# Reshaping a minibinder against a ChrR-like cupin

An aspartate stands out in this site, its negative charge set beside a hydrophobic patch of valine, leucine and proline. It belongs to our target, a bacterial ChrR-like cupin domain-containing protein, which faces a 68-residue, three-helix minibinder. All structures and binding effects here are computed predictions, not experimental findings.

Target sequence: MQRVLILKELFDIAAHQDELSWEPFHPGVDIYRLYKDSESGAAAALLRYKPGASVPMHVHTGFEHIFVLSGSQTDENGEHQTGTLVINSPDTHHSVMSQAGCIVLAIWEKPVLLCQES

Starting binder sequence: NKQRERDAQNPNSILGIEIVLKPAKQYIDQYEQGLIKDPDSGYLKFQYKTAKEFYKRQQKKLAKAKAQ

A model of the two together, with the target as the first chain:
């Protein structure tokens, strides 16, 4: 991992998304991993929801910061538009969907617990 | 009911703790089965440890909340 990681033009990420090496994360949701600390489980990534994609209920074991860079995503607290920062405290849970699709920056203090679909 | 909805989203209420305990047990079982198939997965090892710690913490919180 580089000592310094620089992602330019994040507010225009939708126009540049095809330049990134996305990996599958969950059905309809791709991930581009920025870092992961193997000891603490702290991580950061970009997540890309295709239109209509959802992530079922999952649990936060530490703080989760979600910054909506493009589109919107909806949880039990409402629809969060581009430019919104959502901070989920430890021990909280939610489910998330994105009708029109979205790209978010996700930063995890600790891993999220989520059932994997097989 | 607005109070029930608030309690369900409160991680320290009896209702909020109970809501996450059932899926926490399912996460543990899922990760354990995944480790049988791929015992060297660093991801699954870490997730399994995290899920067990979370479950134990929620059980402790529940006991405390019920004693009040």
């Amino acid at each position: 991992m580089q000592r310094v990681l620089i992602l330019k033009e994040l507010f225009d990420i939708a126009a540049h998304q095809d330049e990134l090496s996305w990996e599958p994360f969950h059905p309809g949701v791709d991930i581009y991993r920025l870092y992961k600390d193997s000891e603490s489980g702290a991580a950061a990534a970009l997540l890309r929801y295709k239109p209509g994609a959802s992530v079922p209920m999952h649990v936060h074991t530490g703080f989760e910061h979600i910054f909506v860079l493009s589109g919107s995503q909806t949880d039990e607290n409402g629809e969060h538009q581009t430019g919104t920062l959502v901070i989920n405290s430890p021990d909280t849970h939610h489910s998330v969907m994105s009708q029109a699709g979205c790209i978010v920056l996700a930063i995890w203090e600790k891993p999220v617990l989520l059932c994997q679909e097989s | 009911n607005k109070q029930r909805e608030r309690d369900a989203q409160n991680p320290n209420s009896i209702l909020g703790i109970e809501i996450v305990l059932k899926p926490a047990k399912q996460y543990i079982d899922q990760y354990e089965q995944g480790l049988i198939k791929d015992p060297d997965s660093g991801y699954l090892k870490f997730q399994y440890k995290t899920a067990k710690e979370f479950y134990k913490r929620q059980q402790k919180k529940l006991a405390k909340a019920k004693a009040q």

Each step changes the current lead, meaning the best binder so far.

1. Tyr27Arg and Thr50Phe come together. Tyr27, in helix 2, lies against target Val59 and Leu113 to Cys115, hydrogen-bonding to the Leu113 backbone; Thr50, in helix 3, touches target Thr61 and Leu113. Swapping in both is predicted to leave a far weaker binder, with no reliable placement. Buried charge or added bulk could be responsible.

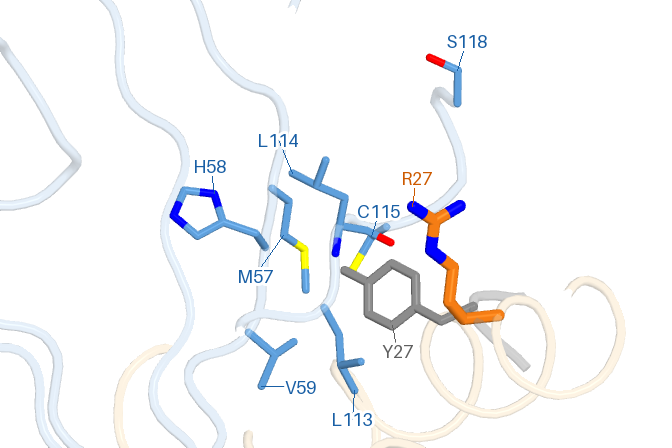
Tyr27Arg, with the old side chain gray, the new one orange and target residues, including Val59 and Leu113, blue. Only one of the repeated predictions is pictured each time, with dashes for its possible hydrogen bonds; some don't hold up in repeat predictions, and the text doesn't count them.

2. Ile19Ser replaces a helix 2 residue resting on target His93, and Tyr43Arg a helix 3 residue grazing target Lys36. The model expects binding to fall sharply and cannot dock the binder convincingly. Serine may surrender hydrophobic contact, or arginine may repel the lysine.

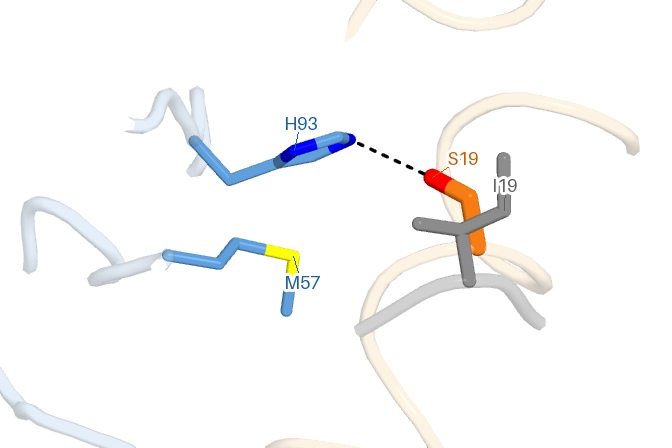
Ile19Ser beside target Met57 and His93.

3. Tyr27Phe removes the hydroxyl from the tyrosine that bonds to the backbone of target Leu113. Afterward, predicted affinity is about level with the current lead, which stays. The ring keeps its packing, while that hydrogen bond disappears, as does binder Gln30's bond to target Leu114. The hydroxyl appears dispensable.

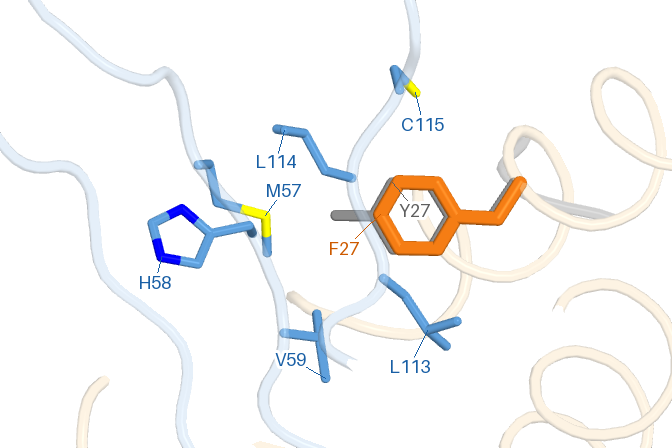
Tyr27Phe among target Val59, Leu113, Leu114 and Cys115.

4. Tyr27Met exchanges the ring spanning target Val59 and Leu113 to Cys115 for a flexible chain. Carrying it, the binder is probably weaker than the current lead, by the model's estimate. Methionine misses Val59, and binder Gln30 loses its backbone bonds to target Leu114 and Gln116. Ring shape seems to matter beyond hydrophobicity alone.

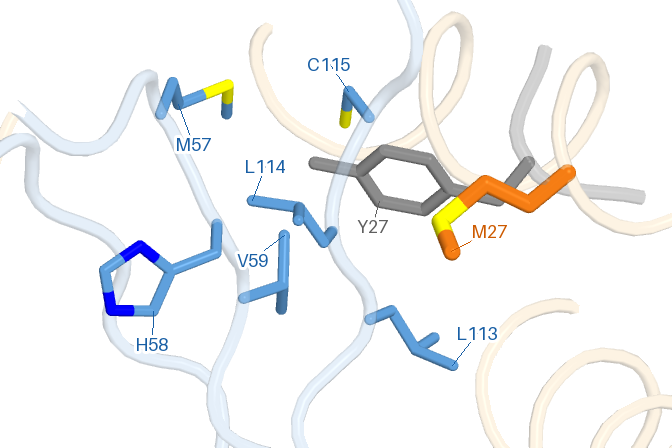
Tyr27Met with target Val59 and Leu113 to Cys115.

5. Ala51Met lengthens a helix 3 side chain that sits against target Leu113. Here is what it does in the model: it lowers affinity greatly. No dependable complex emerges, plausibly because a space that fits alanine's methyl group cannot hold methionine.

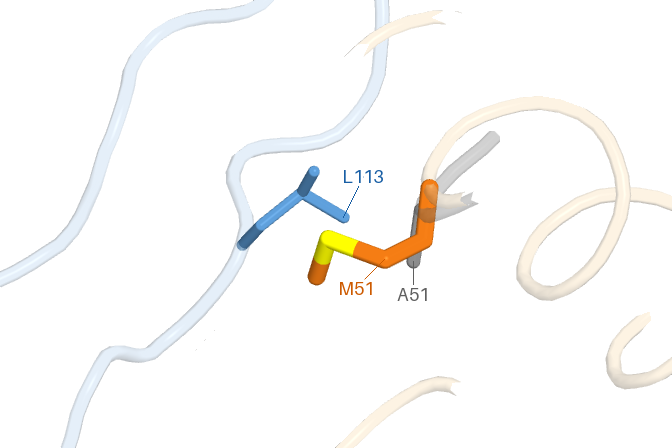
Ala51Met next to target Leu113.

6. Phe54Leu shrinks a helix 3 residue touching target Val59, Thr61, Asp91 and Leu113. The prediction: binding holds roughly steady, and the current lead stays. Leucine retains only Asp91, but the binder shifts, bringing its Tyr43 to target Glu39 and its Phe46 to target Lys110. These gains may offset the losses.

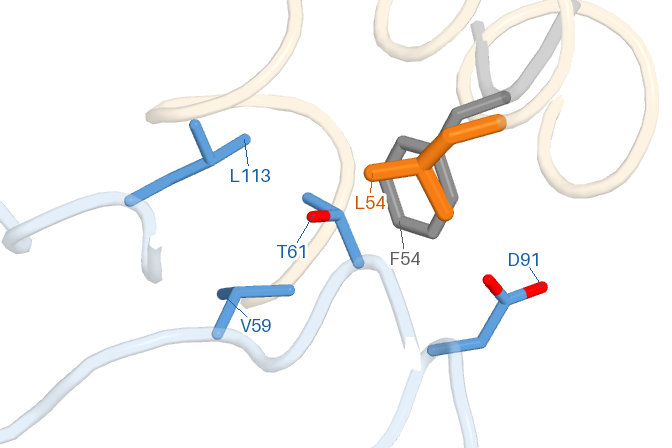
Phe54Leu near target Val59, Thr61 and Asp91, with the old binder overlaid on the new pose.

7. Pro11Asn alters the loop after helix 1, where proline leans on target Asp91 and Thr92. Swapping in asparagine is expected to leave a much weaker binder. Its position on the target becomes uncertain. Proline restricts the backbone, so it may hold this loop in shape.

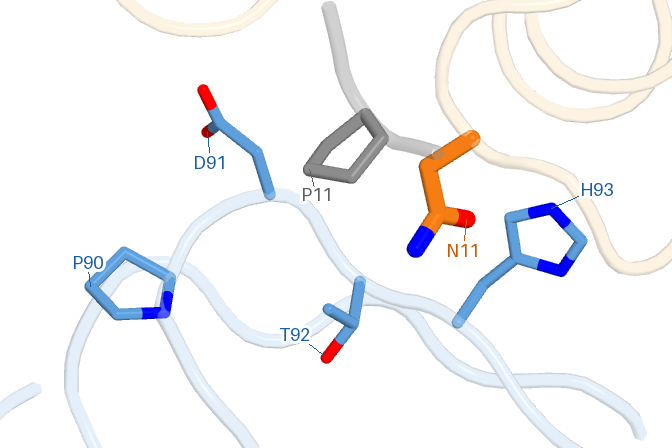
Pro11Asn beside target Pro90 to His93.

8. Pro11Arg puts a positive charge in place of the same proline beside target Asp91 and Thr92. The model expects binding to fall steeply and finds no trustworthy arrangement. Any attraction to the aspartate apparently cannot replace proline's shape.

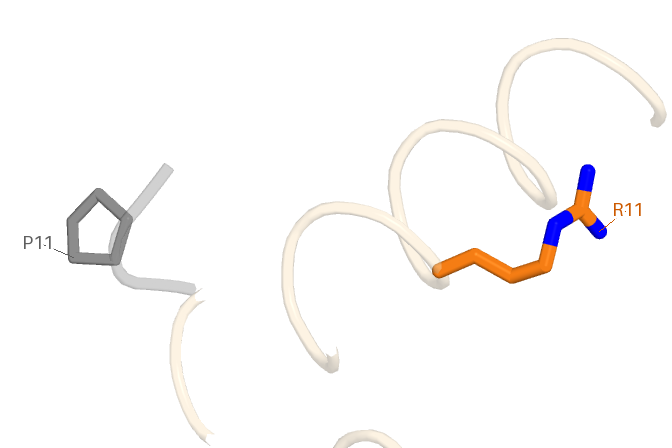
Pro11Arg, with the old binder overlaid on the new pose and no target residue near enough to draw.

9. Pro23Glu replaces a helix 2 residue touching target Met57, while Tyr27Phe again alters the ring against target Val59 and Leu113 to Cys115. After both, the binder shows a predicted gain in affinity and becomes the current lead. Both positions keep their packing partners, and the hydrogen bonds lost in step 3 vanish again. Since Tyr27Phe alone is neutral, Glu23 seems to make the difference, at least alongside Phe27. Contacts do not explain it, but removing a proline may steady the helix.

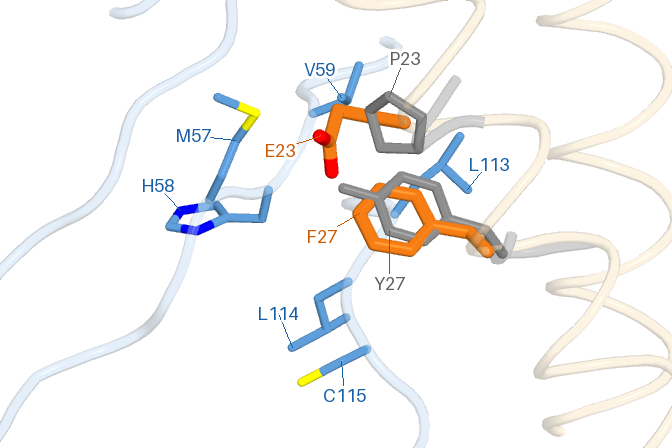
Pro23Glu and Tyr27Phe with target Met57, Val59 and Leu113 to Cys115.

10. Pro11Ile places a branched hydrophobic residue where proline meets target Asp91 and Thr92. Carrying it, the binder is modelled as far weaker than the current lead, without a credible docking. Polar, charged and hydrophobic replacements now agree, suggesting that proline's backbone constraint is what counts.

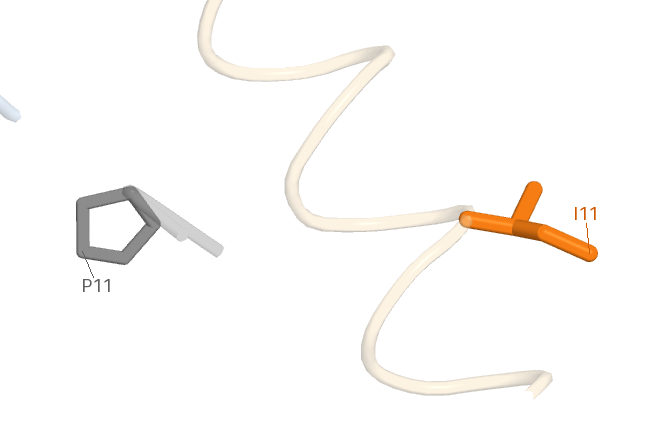
Pro11Ile, with the old binder superimposed on the new pose and no target residue within drawing range.

11. Tyr31Val, in helix 2, and Gln47Ile, in helix 3, replace residues hydrogen-bonded to the target backbone at Leu114 and Val112, respectively. Here is their computed effect: affinity drops greatly. The binding arrangement is left unresolved. Neither new side chain can hydrogen-bond, a plausible cause, though their effects cannot be separated.

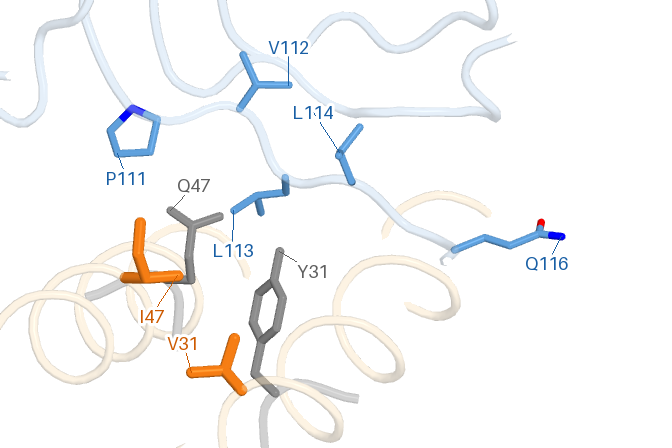
Tyr31Val and Gln47Ile along target Pro111 to Leu114 and Gln116.

12. Phe46Leu trims a helix 3 ring lying across target Glu39, Ser40, Gly41 and Pro111. The prediction: binding improves, making this the current lead. Leucine keeps only the Pro111 contact. A smaller side chain may suit that hydrophobic proline without crowding the polar loop nearby.

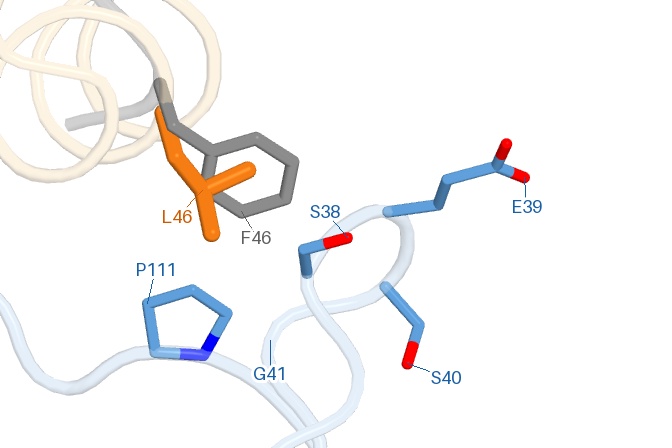
Phe46Leu with target Ser38 to Gly41 and Pro111.

13. Thr50Ile changes a residue now touching target Thr61, Pro111 and Leu113. Swapping in isoleucine is predicted to leave a weaker binder. The Leu113 contact disappears despite the added bulk, so threonine's size or hydroxyl may fit better.

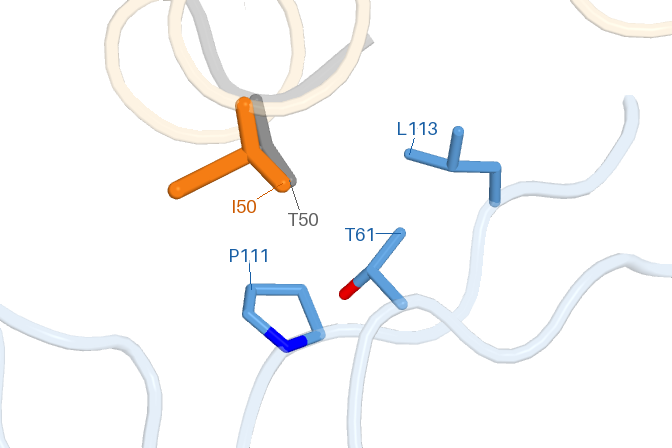
Thr50Ile among target Thr61, Pro111 and Leu113.

14. Ser41Thr adds a methyl group to a helix 3 residue with no consistent target contact. The model expects binding to rise, and this becomes the current lead. Thr41 makes no lasting contact either, but binder Glu23, Gln26 and Ile36 newly reach target Val59, Cys115 and Gln116, respectively. Binder Phe27 leaves target Cys115, and binder Phe54 leaves target Leu113. The benefit looks indirect, perhaps a resettling of the helices.

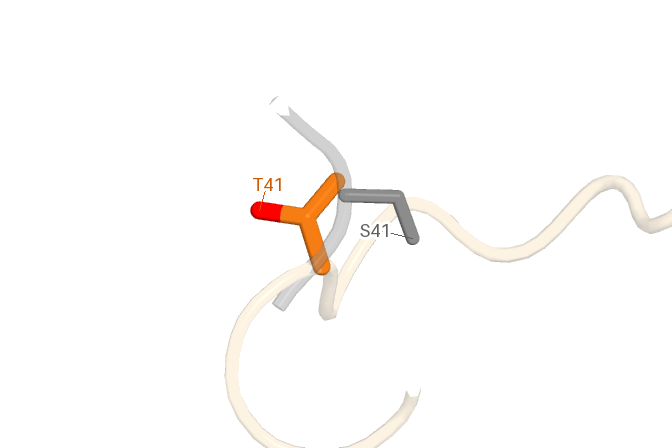
Ser41Thr, with no target residue close enough to show.

15. Gln9Arg changes a helix 1 residue touching target Glu76, and Ala24Asn a helix 2 residue brushing target Leu113. After both, the binder shows a large predicted loss in affinity. Arg9 still meets Glu76 and Asn24 skims target Val59, Leu113 and Cys115, while binder Pro11 and Ile19 lose target Asp91 and His93, respectively. Polar asparagine may disturb the hydrophobic patch, but neither change is tested alone.

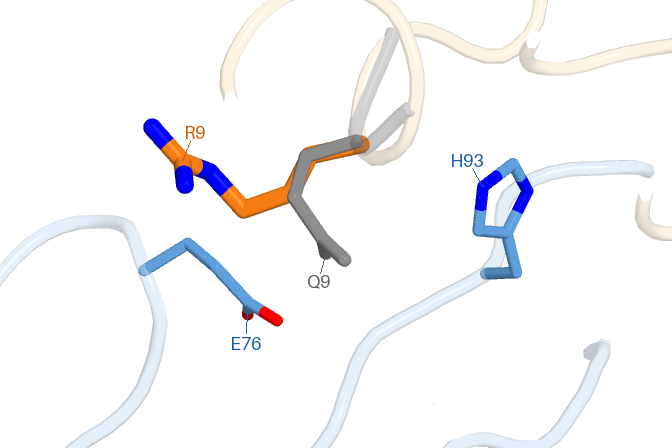
Gln9Arg near target Glu76 and His93, with the old binder overlaid on the new pose.

16. Gln58Glu converts a helix 3 amide, hydrogen-bonded to target Asp91, into an acid. Carrying it, the binder is expected to be weaker than the current lead. The bond gives way to neighbouring negative charges, which probably repel.

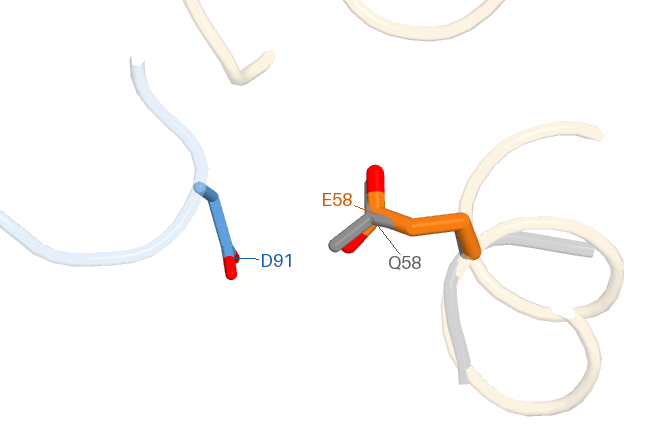
Gln58Glu beside target Asp91.

17. Ile36Tyr changes a loop residue resting on target Gln116, and Gln58Tyr replaces the amide bonded to target Asp91. Here is what the pair does in the model: it lowers affinity sharply. Both tyrosines keep those contacts, including the hydrogen bond, yet binder Gln9, Pro11 and Val20 lose target Glu76, Asp91 and Val59, respectively. Either bulky ring might unsettle the wider fit.

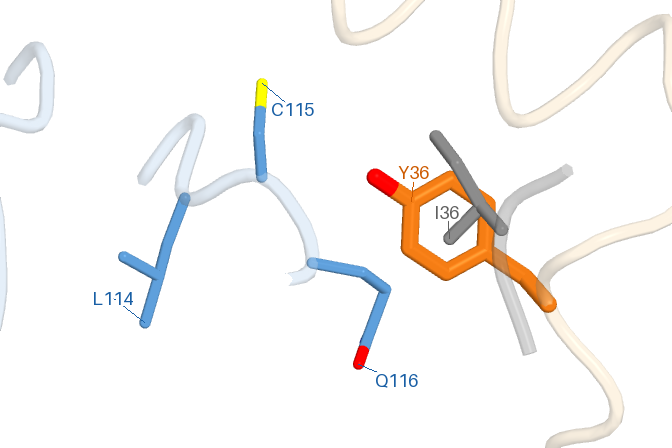
Ile36Tyr beside target Leu114, Cys115 and Gln116.

18. Gln47Glu alters a residue that touches target Pro111 and bonds to the backbone of target Val112. The prediction: binding holds about steady, so the current lead stays. Glu47 keeps Pro111 but loses the bond, while binder Tyr43 gains target Asp37. That bond seems dispensable or compensated.

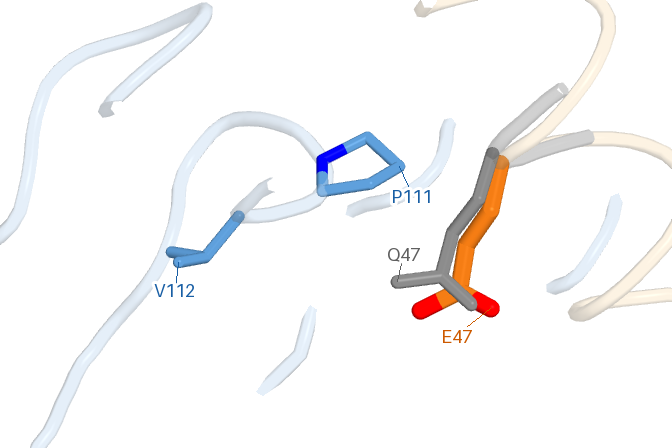
Gln47Glu beside target Pro111 and Val112.

The best design comes from step 14 and carries Pro23Glu, Tyr27Phe, Ser41Thr and Phe46Leu. It is predicted to bind far better than the start, with a confidently modelled interface.

Final binder sequence: NKQRERDAQNPNSILGIEIVLKEAKQFIDQYEQGLIKDPDTGYLKLQYKTAKEFYKRQQKKLAKAKAQ

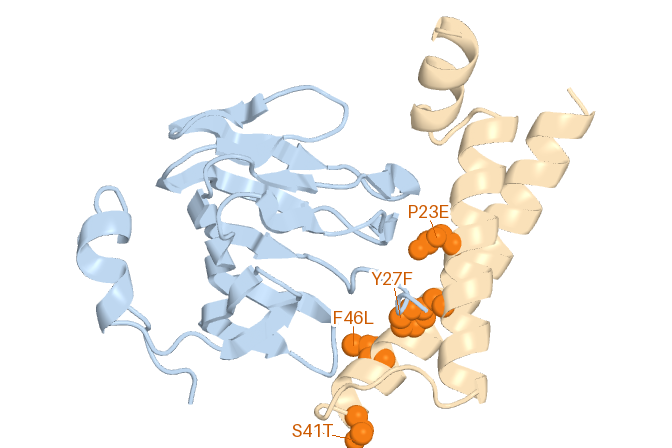
The final complex, with the target pale blue, the binder pale orange and side chains that differ from the start as orange spheres.

Against the target's hydrophobic patch, the predictions favor an aromatic ring at binder position 27 beside target Leu113 and Leu114, with small Thr50 and Ala51 nearby. They prefer leucine to phenylalanine at binder position 46, against target Pro111. Glutamate at binder position 23 and threonine at 41 are also favored, possibly through the binder's own shape.

Around target Asp91, they favor binder Pro11 and a neutral hydrogen-bond donor, Gln58, with binder Lys61 retaining its salt bridge. Binder Ile19 and Val20 cover target His93, though neither is tested alone. Binder position 54 tolerates leucine, and 47 tolerates glutamate. The changes to avoid, on these predictions, are replacing Pro11, removing the ring at 27, enlarging 50 or 51, and placing an acid at 58 opposite target Asp91.